Side-chain changes in a minibinder against a DUF302 domain-containing protein

The target was a DUF302 domain-containing protein from Adineta steineri.

Target sequence: MNDEQYTIHHIEHISSRSFEEVITDFETLVGNVENGTFGKLSAAANNEEDFNKRVREHEEKSGFMQFLLIDHGQWLPHVGINGKKARMYTIGNPLIAQTMLKYDIRVGLNVPVRLFIYENSNDNTVRLAYDLPSSLMSRLKNEEVTTAAKKLDAKLGDLCENVANAFKRQN

Starting minibinder sequence: MFRLELPATPEDKEEARSDVRLYRRKAGEKREEALRTGGTAEQFTQIAILLANAEELEEMLRKA

Folding the sequences together gives this model.
Amino acid sequence: MNDEQYTIHHIEHISSRSFEEVITDFETLVGNVENGTFGKLSAAANNEEDFNKRVREHEEKSGFMQFLLIDHGQWLPHVGINGKKARMYTIGNPLIAQTMLKYDIRVGLNVPVRLFIYENSNDNTVRLAYDLPSSLMSRLKNEEVTTAAKKLDAKLGDLCENVANAFKRQN
Amino acid sequence: MFRLELPATPEDKEEARSDVRLYRRKAGEKREEALRTGGTAEQFTQIAILLANAEELEEMLRKA
């Protein structure tokens, strides 16, 4: 057994929009390959060109697609916990992930990325929260992986800011 | 609502038009799914949000 410790950066984008508005816009901007859809497109692909084409057909405006949703707000009432609005998604793009996986397969622990959208009752905001991909990948100590992960950081931050803030901020 | 400001540049106007098309396409897709499966309150809420977003952007484009 190997035991490692390293520092990660946790990011939360803050929105005054409703939870329903945030998840609706987020799911509009992100493709969907849940429920075996990614497995089917992968199994059907005949070569690299065909695989890339099939993946690109599931890119929405953001260039991300969701692979999983766990809706905590849906199941928590069964155990007597009510009024929680919280969804954990995994999102990514195989065409981005391969640029890191080719250098170190251990990247596979951290792609697709986890994105947590929840209602923060303390200040009545909705948060889009994640651990920064480049910080998660820093454990691998690989410059090529870190460089690619920083590009993923920027794309993820742009998506979350666009969803969190519905208009251009001026000043 | 994040789209209260009128689009100012031709690029902003074209992005708004593209977003209208996207919202209306997604609303249509979700409506078709709801018809096949009997529809849930969540699906109808999302459809309403998507249509409201599209209608607001269309109004902003008319005013700009």

All structures and binding effects described here were computed, and none was measured.

1. Leu50Met appeared to raise predicted affinity for the target. Both side chains, in the binder's second helix, packed against target Thr24, so the gain may have come from flexible, unbranched methionine fitting that surface better. The change was carried forward.

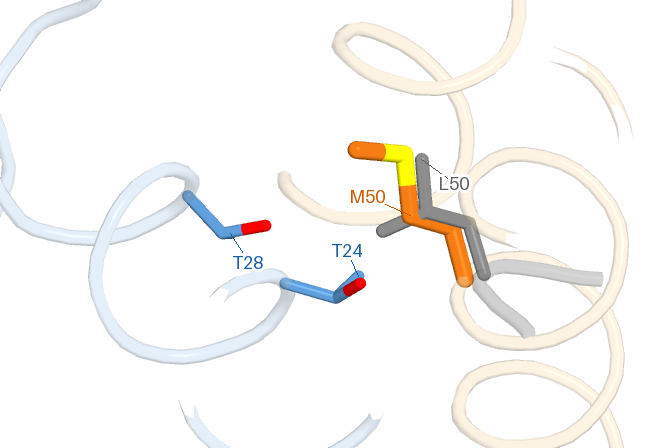
Leu50Met near target Thr24 and Thr28, with the old side chain gray, the new one orange and target residues blue. Here and below, any dashes link polar atoms that lie close in one sampled model; the description keeps to bonds found in a majority of the models.

2. For Ile49Leu, the computed effect on binding was a decrease. This second-helix position still lay against target Glu20, Glu21 and Thr24, but binder Tyr23, Gln46 and Leu57 lost packing with target Asp25, Thr24 and Phe167, respectively. Moving the side chain's branch point perhaps shifted how the binder sat. Isoleucine was kept.

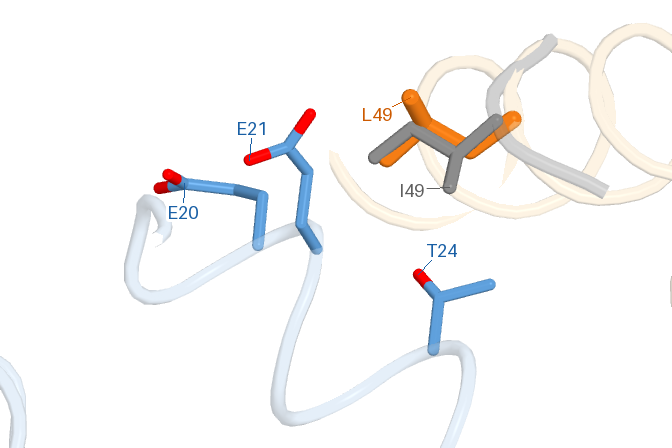
Ile49Leu with target Glu20, Glu21 and Thr24.

3. The Leu57Phe variant showed reduced predicted binding. Phenylalanine preserved the second helix's contact with target Phe167, but binder Tyr23 no longer packed on target Asp25. The bulkier ring may have disturbed its neighbours, and leucine stayed.

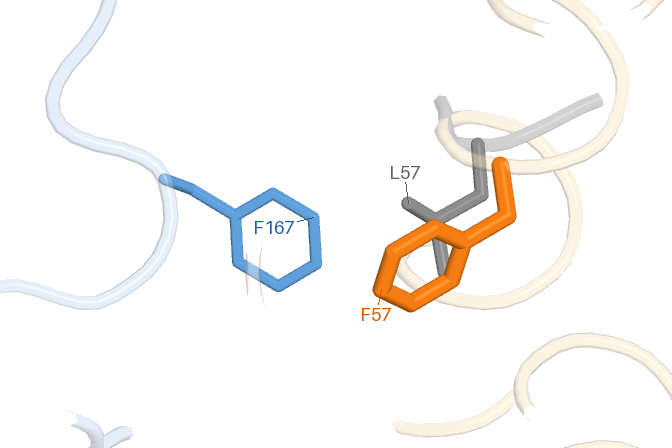
Leu57Phe beside target Phe167.

4. Following Lys26Glu, the binder was expected to bind far less tightly than the running best. The first-helix lysine had rested on target Thr28 and Glu60 and formed a salt bridge with the latter. Glutamate presumably turned that attraction into repulsion. No reliable complex was modelled, and the candidate was dropped.

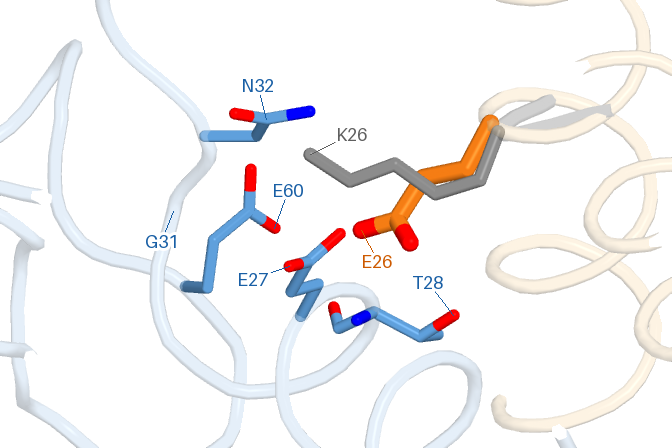
Lys26Glu overlaid on the earlier pose, with target Glu27, Thr28, Gly31, Asn32 and Glu60.

5. Together, Glu15Asn and Leu57Met appeared to lower predicted affinity. First-helix position 15 only grazed the target before and after, whereas Met57 failed to hold leucine's contact with target Phe167. Binder Tyr23 and Asn53 also lost that ring, and binder Leu4 lost target Arg169. Looser packing around the ring was a plausible cause, though neither change was isolated. Both were discarded.

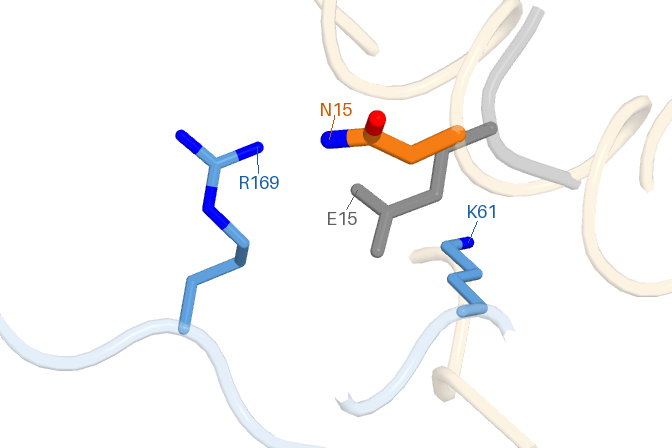
Glu15Asn with target Lys61 and Arg169.

6. The computed effect of Lys26Leu was a large decrease in binding. No dependable pose emerged, and lysine was retained. Leucine offered nonpolar bulk but could not pair with target Glu60. Since neutral and acidic replacements both fared badly, lysine's positive charge and reach were probably what mattered.

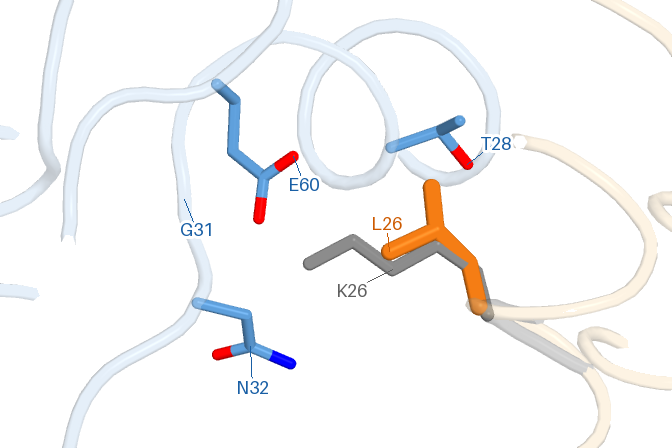
Lys26Leu overlaid on the earlier pose, with target Thr28, Gly31, Asn32 and Glu60.

7. The Tyr23His variant showed greatly reduced predicted binding. From the first helix, tyrosine had hydrogen-bonded to target Asp25 and packed against Asp25, Thr28 and Phe167. The shorter, more polar histidine probably could not span these partners. The variant could not be placed with confidence and was set aside.

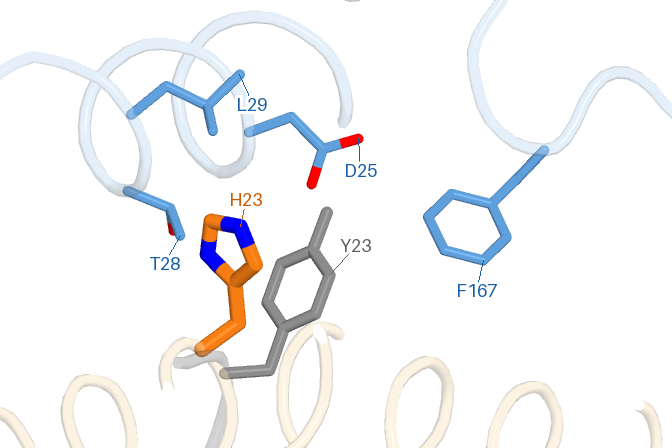
Tyr23His overlaid on the earlier pose, with target Asp25, Thr28, Leu29 and Phe167.

8. After Glu56Arg, the binder was predicted to bind more tightly. This second-helix position kept its packing on target Phe167 and gave up a salt bridge with target Arg169, while binder Phe2 gained a backbone-to-backbone hydrogen bond with Phe167. Charge pairing did not explain the gain, but arginine's long side chain may have suited the aromatic ring. This candidate became the running best.

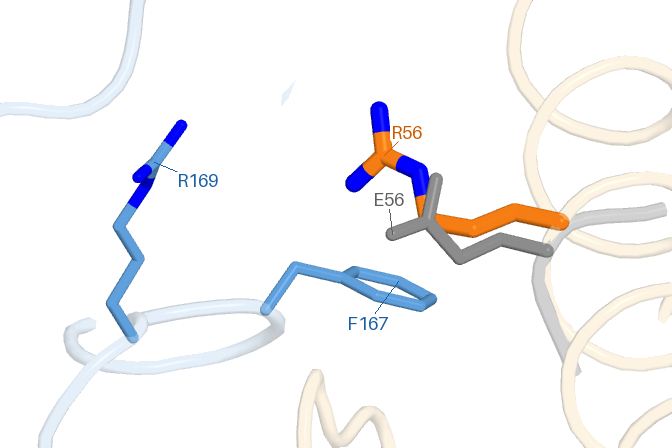
Glu56Arg with target Phe167 and Arg169.

9. Met1His with Glu42Asp seemed to leave predicted affinity about where it was. At the binder's N-terminus, histidine kept target Lys61 but lost Leu29. In the second helix, the shorter aspartate lost the salt bridge to target Arg87 and stayed near the like-charged Asp71. Two packing contacts elsewhere also disappeared, but new links from binder Ser18 to target Lys61 and binder Lys30 to target Glu27 may have compensated. Neither change was kept.

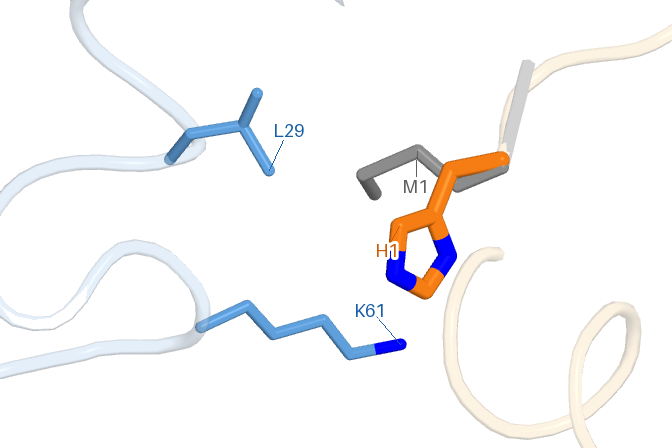
Met1His with target Leu29 and Lys61.

10. For Arg3Lys combined with Arg25Glu, the computed result was a steep fall in binding. Arg3, in the binder's N-terminal loop, had only brushed target Phe167, whereas first-helix Arg25 had formed a salt bridge with target Glu60. The charge reversal was the likelier cause, although it was not tested alone. The pair gave no trustworthy pose and was dropped.

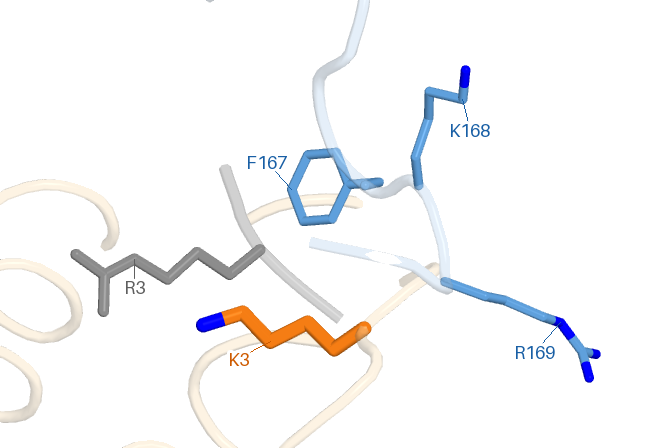
Arg3Lys overlaid on the earlier pose, with target Phe167, Lys168 and Arg169.

11. The variant carrying Tyr23Arg and Met50Leu showed much weaker predicted binding. Its placement was uncertain, and it was not retained. Leucine at position 50 had already been compatible with packing on target Thr24, so suspicion fell mainly on the loss of tyrosine. Arginine could in principle pair with target Asp25 but, like histidine, might not reproduce tyrosine's fit against Asp25 and Thr28.

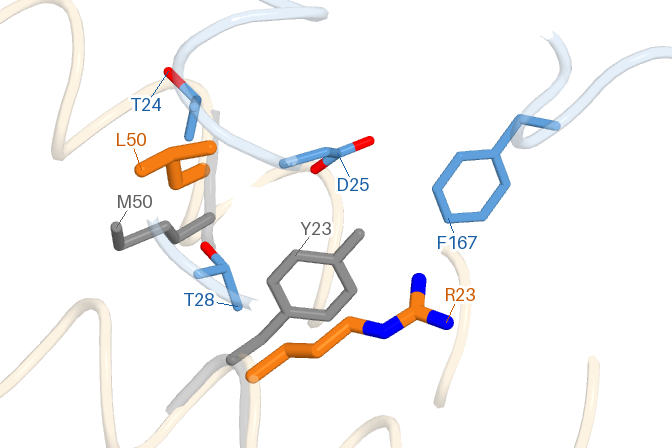
Tyr23Arg and Met50Leu overlaid on the earlier pose, with target Thr24, Asp25, Thr28 and Phe167.

12. With Asn53Tyr, the binder was expected to bind far less tightly. The second-helix asparagine had hydrogen-bonded to target Asp25 while touching target Phe167. Tyrosine was probably too large for the space between them, and no convincing complex was obtained. Asparagine remained.

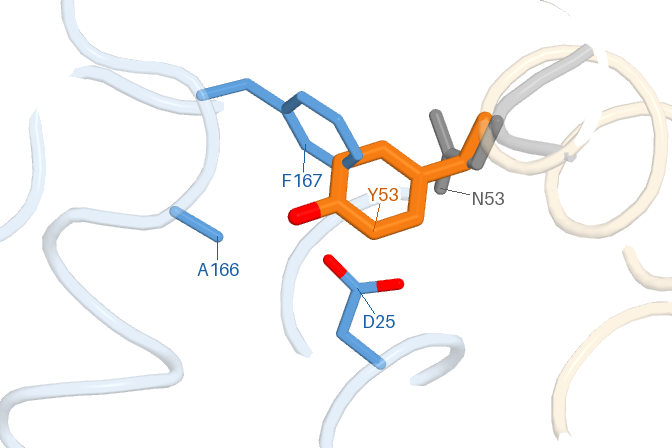
Asn53Tyr overlaid on the earlier pose, with target Asp25, Ala166 and Phe167.

13. Glu5Asp appeared to leave predicted affinity essentially unchanged. This loop residue went from skimming target Asn171 to skimming Arg169 and Gln170, and binder Arg3 gained packing on target Gln170. Shortening so peripheral an acid evidently mattered little, and the running best stood.

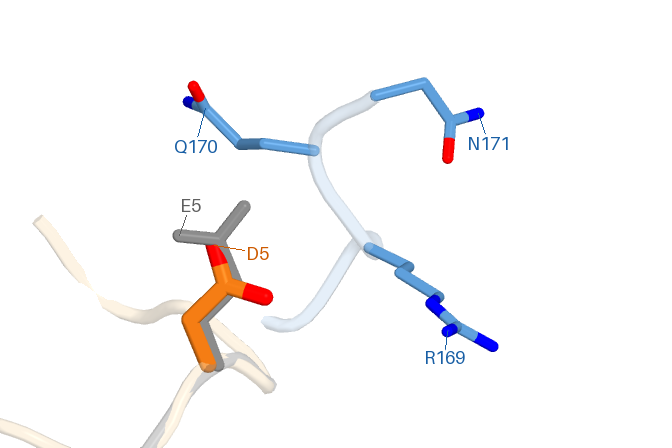
Glu5Asp with target Arg169, Gln170 and Asn171.

14. The computed effect of Glu42Asp together with Arg56Glu was a decrease in binding. This time Asp42 kept the salt bridge to target Arg87. Glu56 packed on target Phe167 and Arg169, but binder Phe2 lost its backbone hydrogen bond to Phe167. Near target Glu34, binder Arg36 gained a salt bridge and binder Glu33 a like-charge contact. Given the eighth candidate, removing Arg56 was the more probable cause. Both changes were discarded.

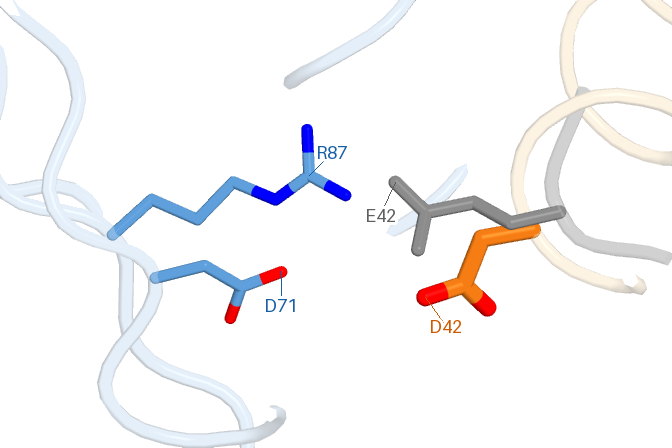
Glu42Asp with target Asp71 and Arg87.

15. The variant with Glu5Pro and Leu6Asn showed improved predicted binding. In the N-terminal loop, Pro5 gave up a faint contact with target Asn171, Asn6 acquired one with target Arg169, and binder Leu4 left target Phe167. These contacts did not explain the gain. Proline may have stiffened the loop, but neither change could be credited separately. Both were carried forward.

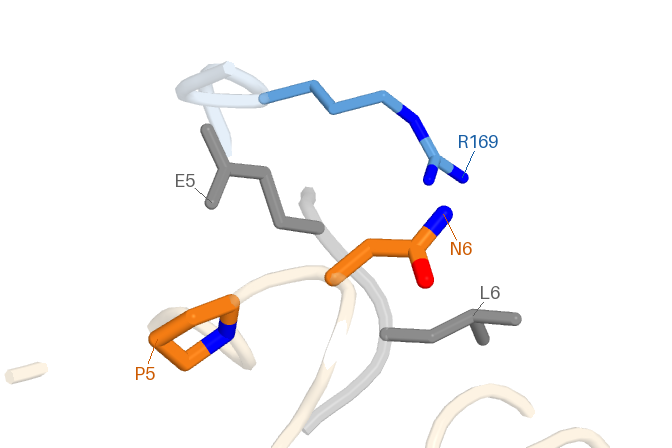
Glu5Pro and Leu6Asn near target Arg169, with the old binder overlaid on the new pose.

16. Following Glu15Thr, the binder was predicted to bind about as tightly as the running best. Glu15 had by then formed a salt bridge with target Lys61, which threonine scarcely reached. A new hydrogen bond from binder Ser18 to the same lysine may have offset the loss. Glutamate was kept.

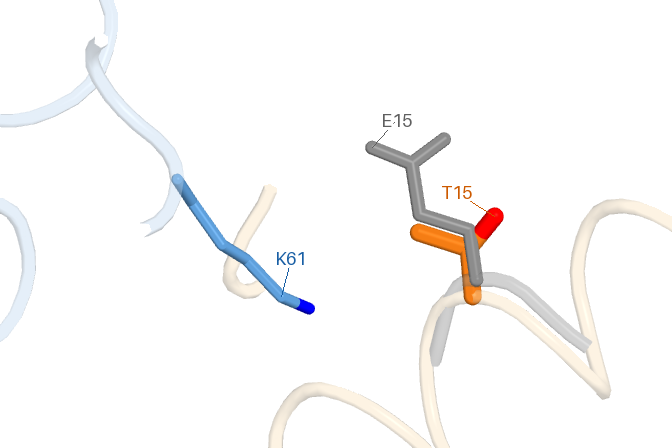
Glu15Thr beside target Lys61.

17. Arg56Glu on its own appeared to lower predicted affinity. Unlike arginine against target Phe167, glutamate made no lasting contact. Binder Met1 also lost target Leu29 and Lys61, and binder Phe2 lost target Asp25. As in the earlier comparisons, Arg56 seemed to help seat the binder's N-terminus, and it was retained.

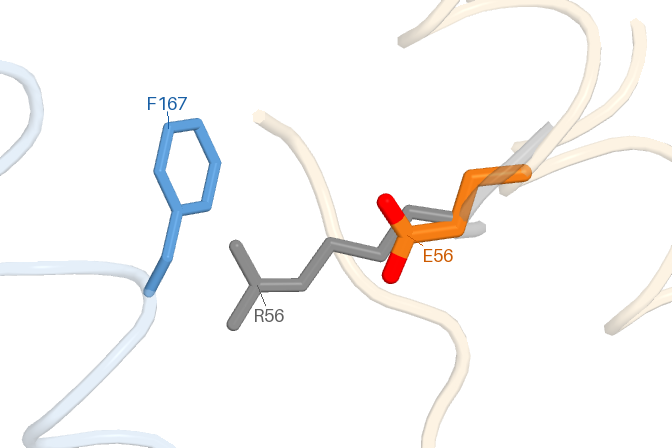
Arg56Glu beside target Phe167.

The best design overall was the fifteenth candidate, which carried Glu5Pro, Leu6Asn, Leu50Met and Glu56Arg. Its interface was modelled with confidence, and its predicted binding was far better than that of the starting design.

Final sequence: MFRLPNPATPEDKEEARSDVRLYRRKAGEKREEALRTGGTAEQFTQIAIMLANAERLEEMLRKA

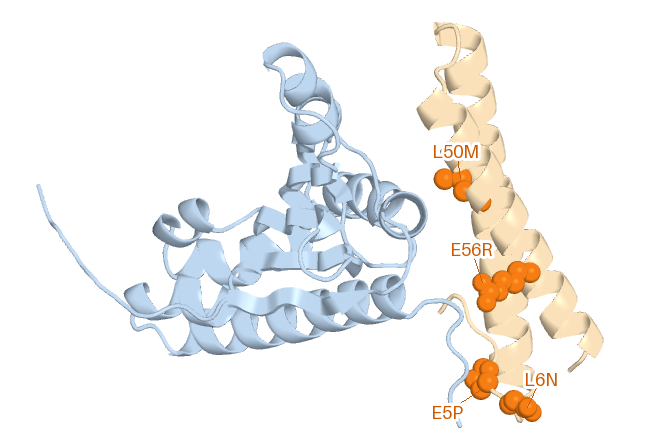
The final complex, with the target pale blue, the binder pale orange and side chains differing from the start shown as orange spheres.

The predictions favored a binder that surrounded target Phe167 with Phe2, Tyr23, Asn53, Arg56 and Leu57, preferring arginine to glutamate at position 56 and leucine to phenylalanine at 57. Target Asp25 was best served by hydrogen bonds from the large aromatic Tyr23 and the compact Asn53. Along the target helix bearing Thr24 and Thr28, the preferred nonpolar partners were branched Ile49 and flexible Met50, with the untested Leu22 also packing there.

The predictions also favored positive charge facing target Glu60, from binder Lys26 and probably Arg25. Binder Asp19 and Glu15 paired with target Lys61, although Glu15 was replaceable, and binder positions 1, 5 and 42 tolerated some variation. The changes to avoid were those that removed positive charge near target Glu60, replaced binder Tyr23 or put a bulky ring at binder position 53.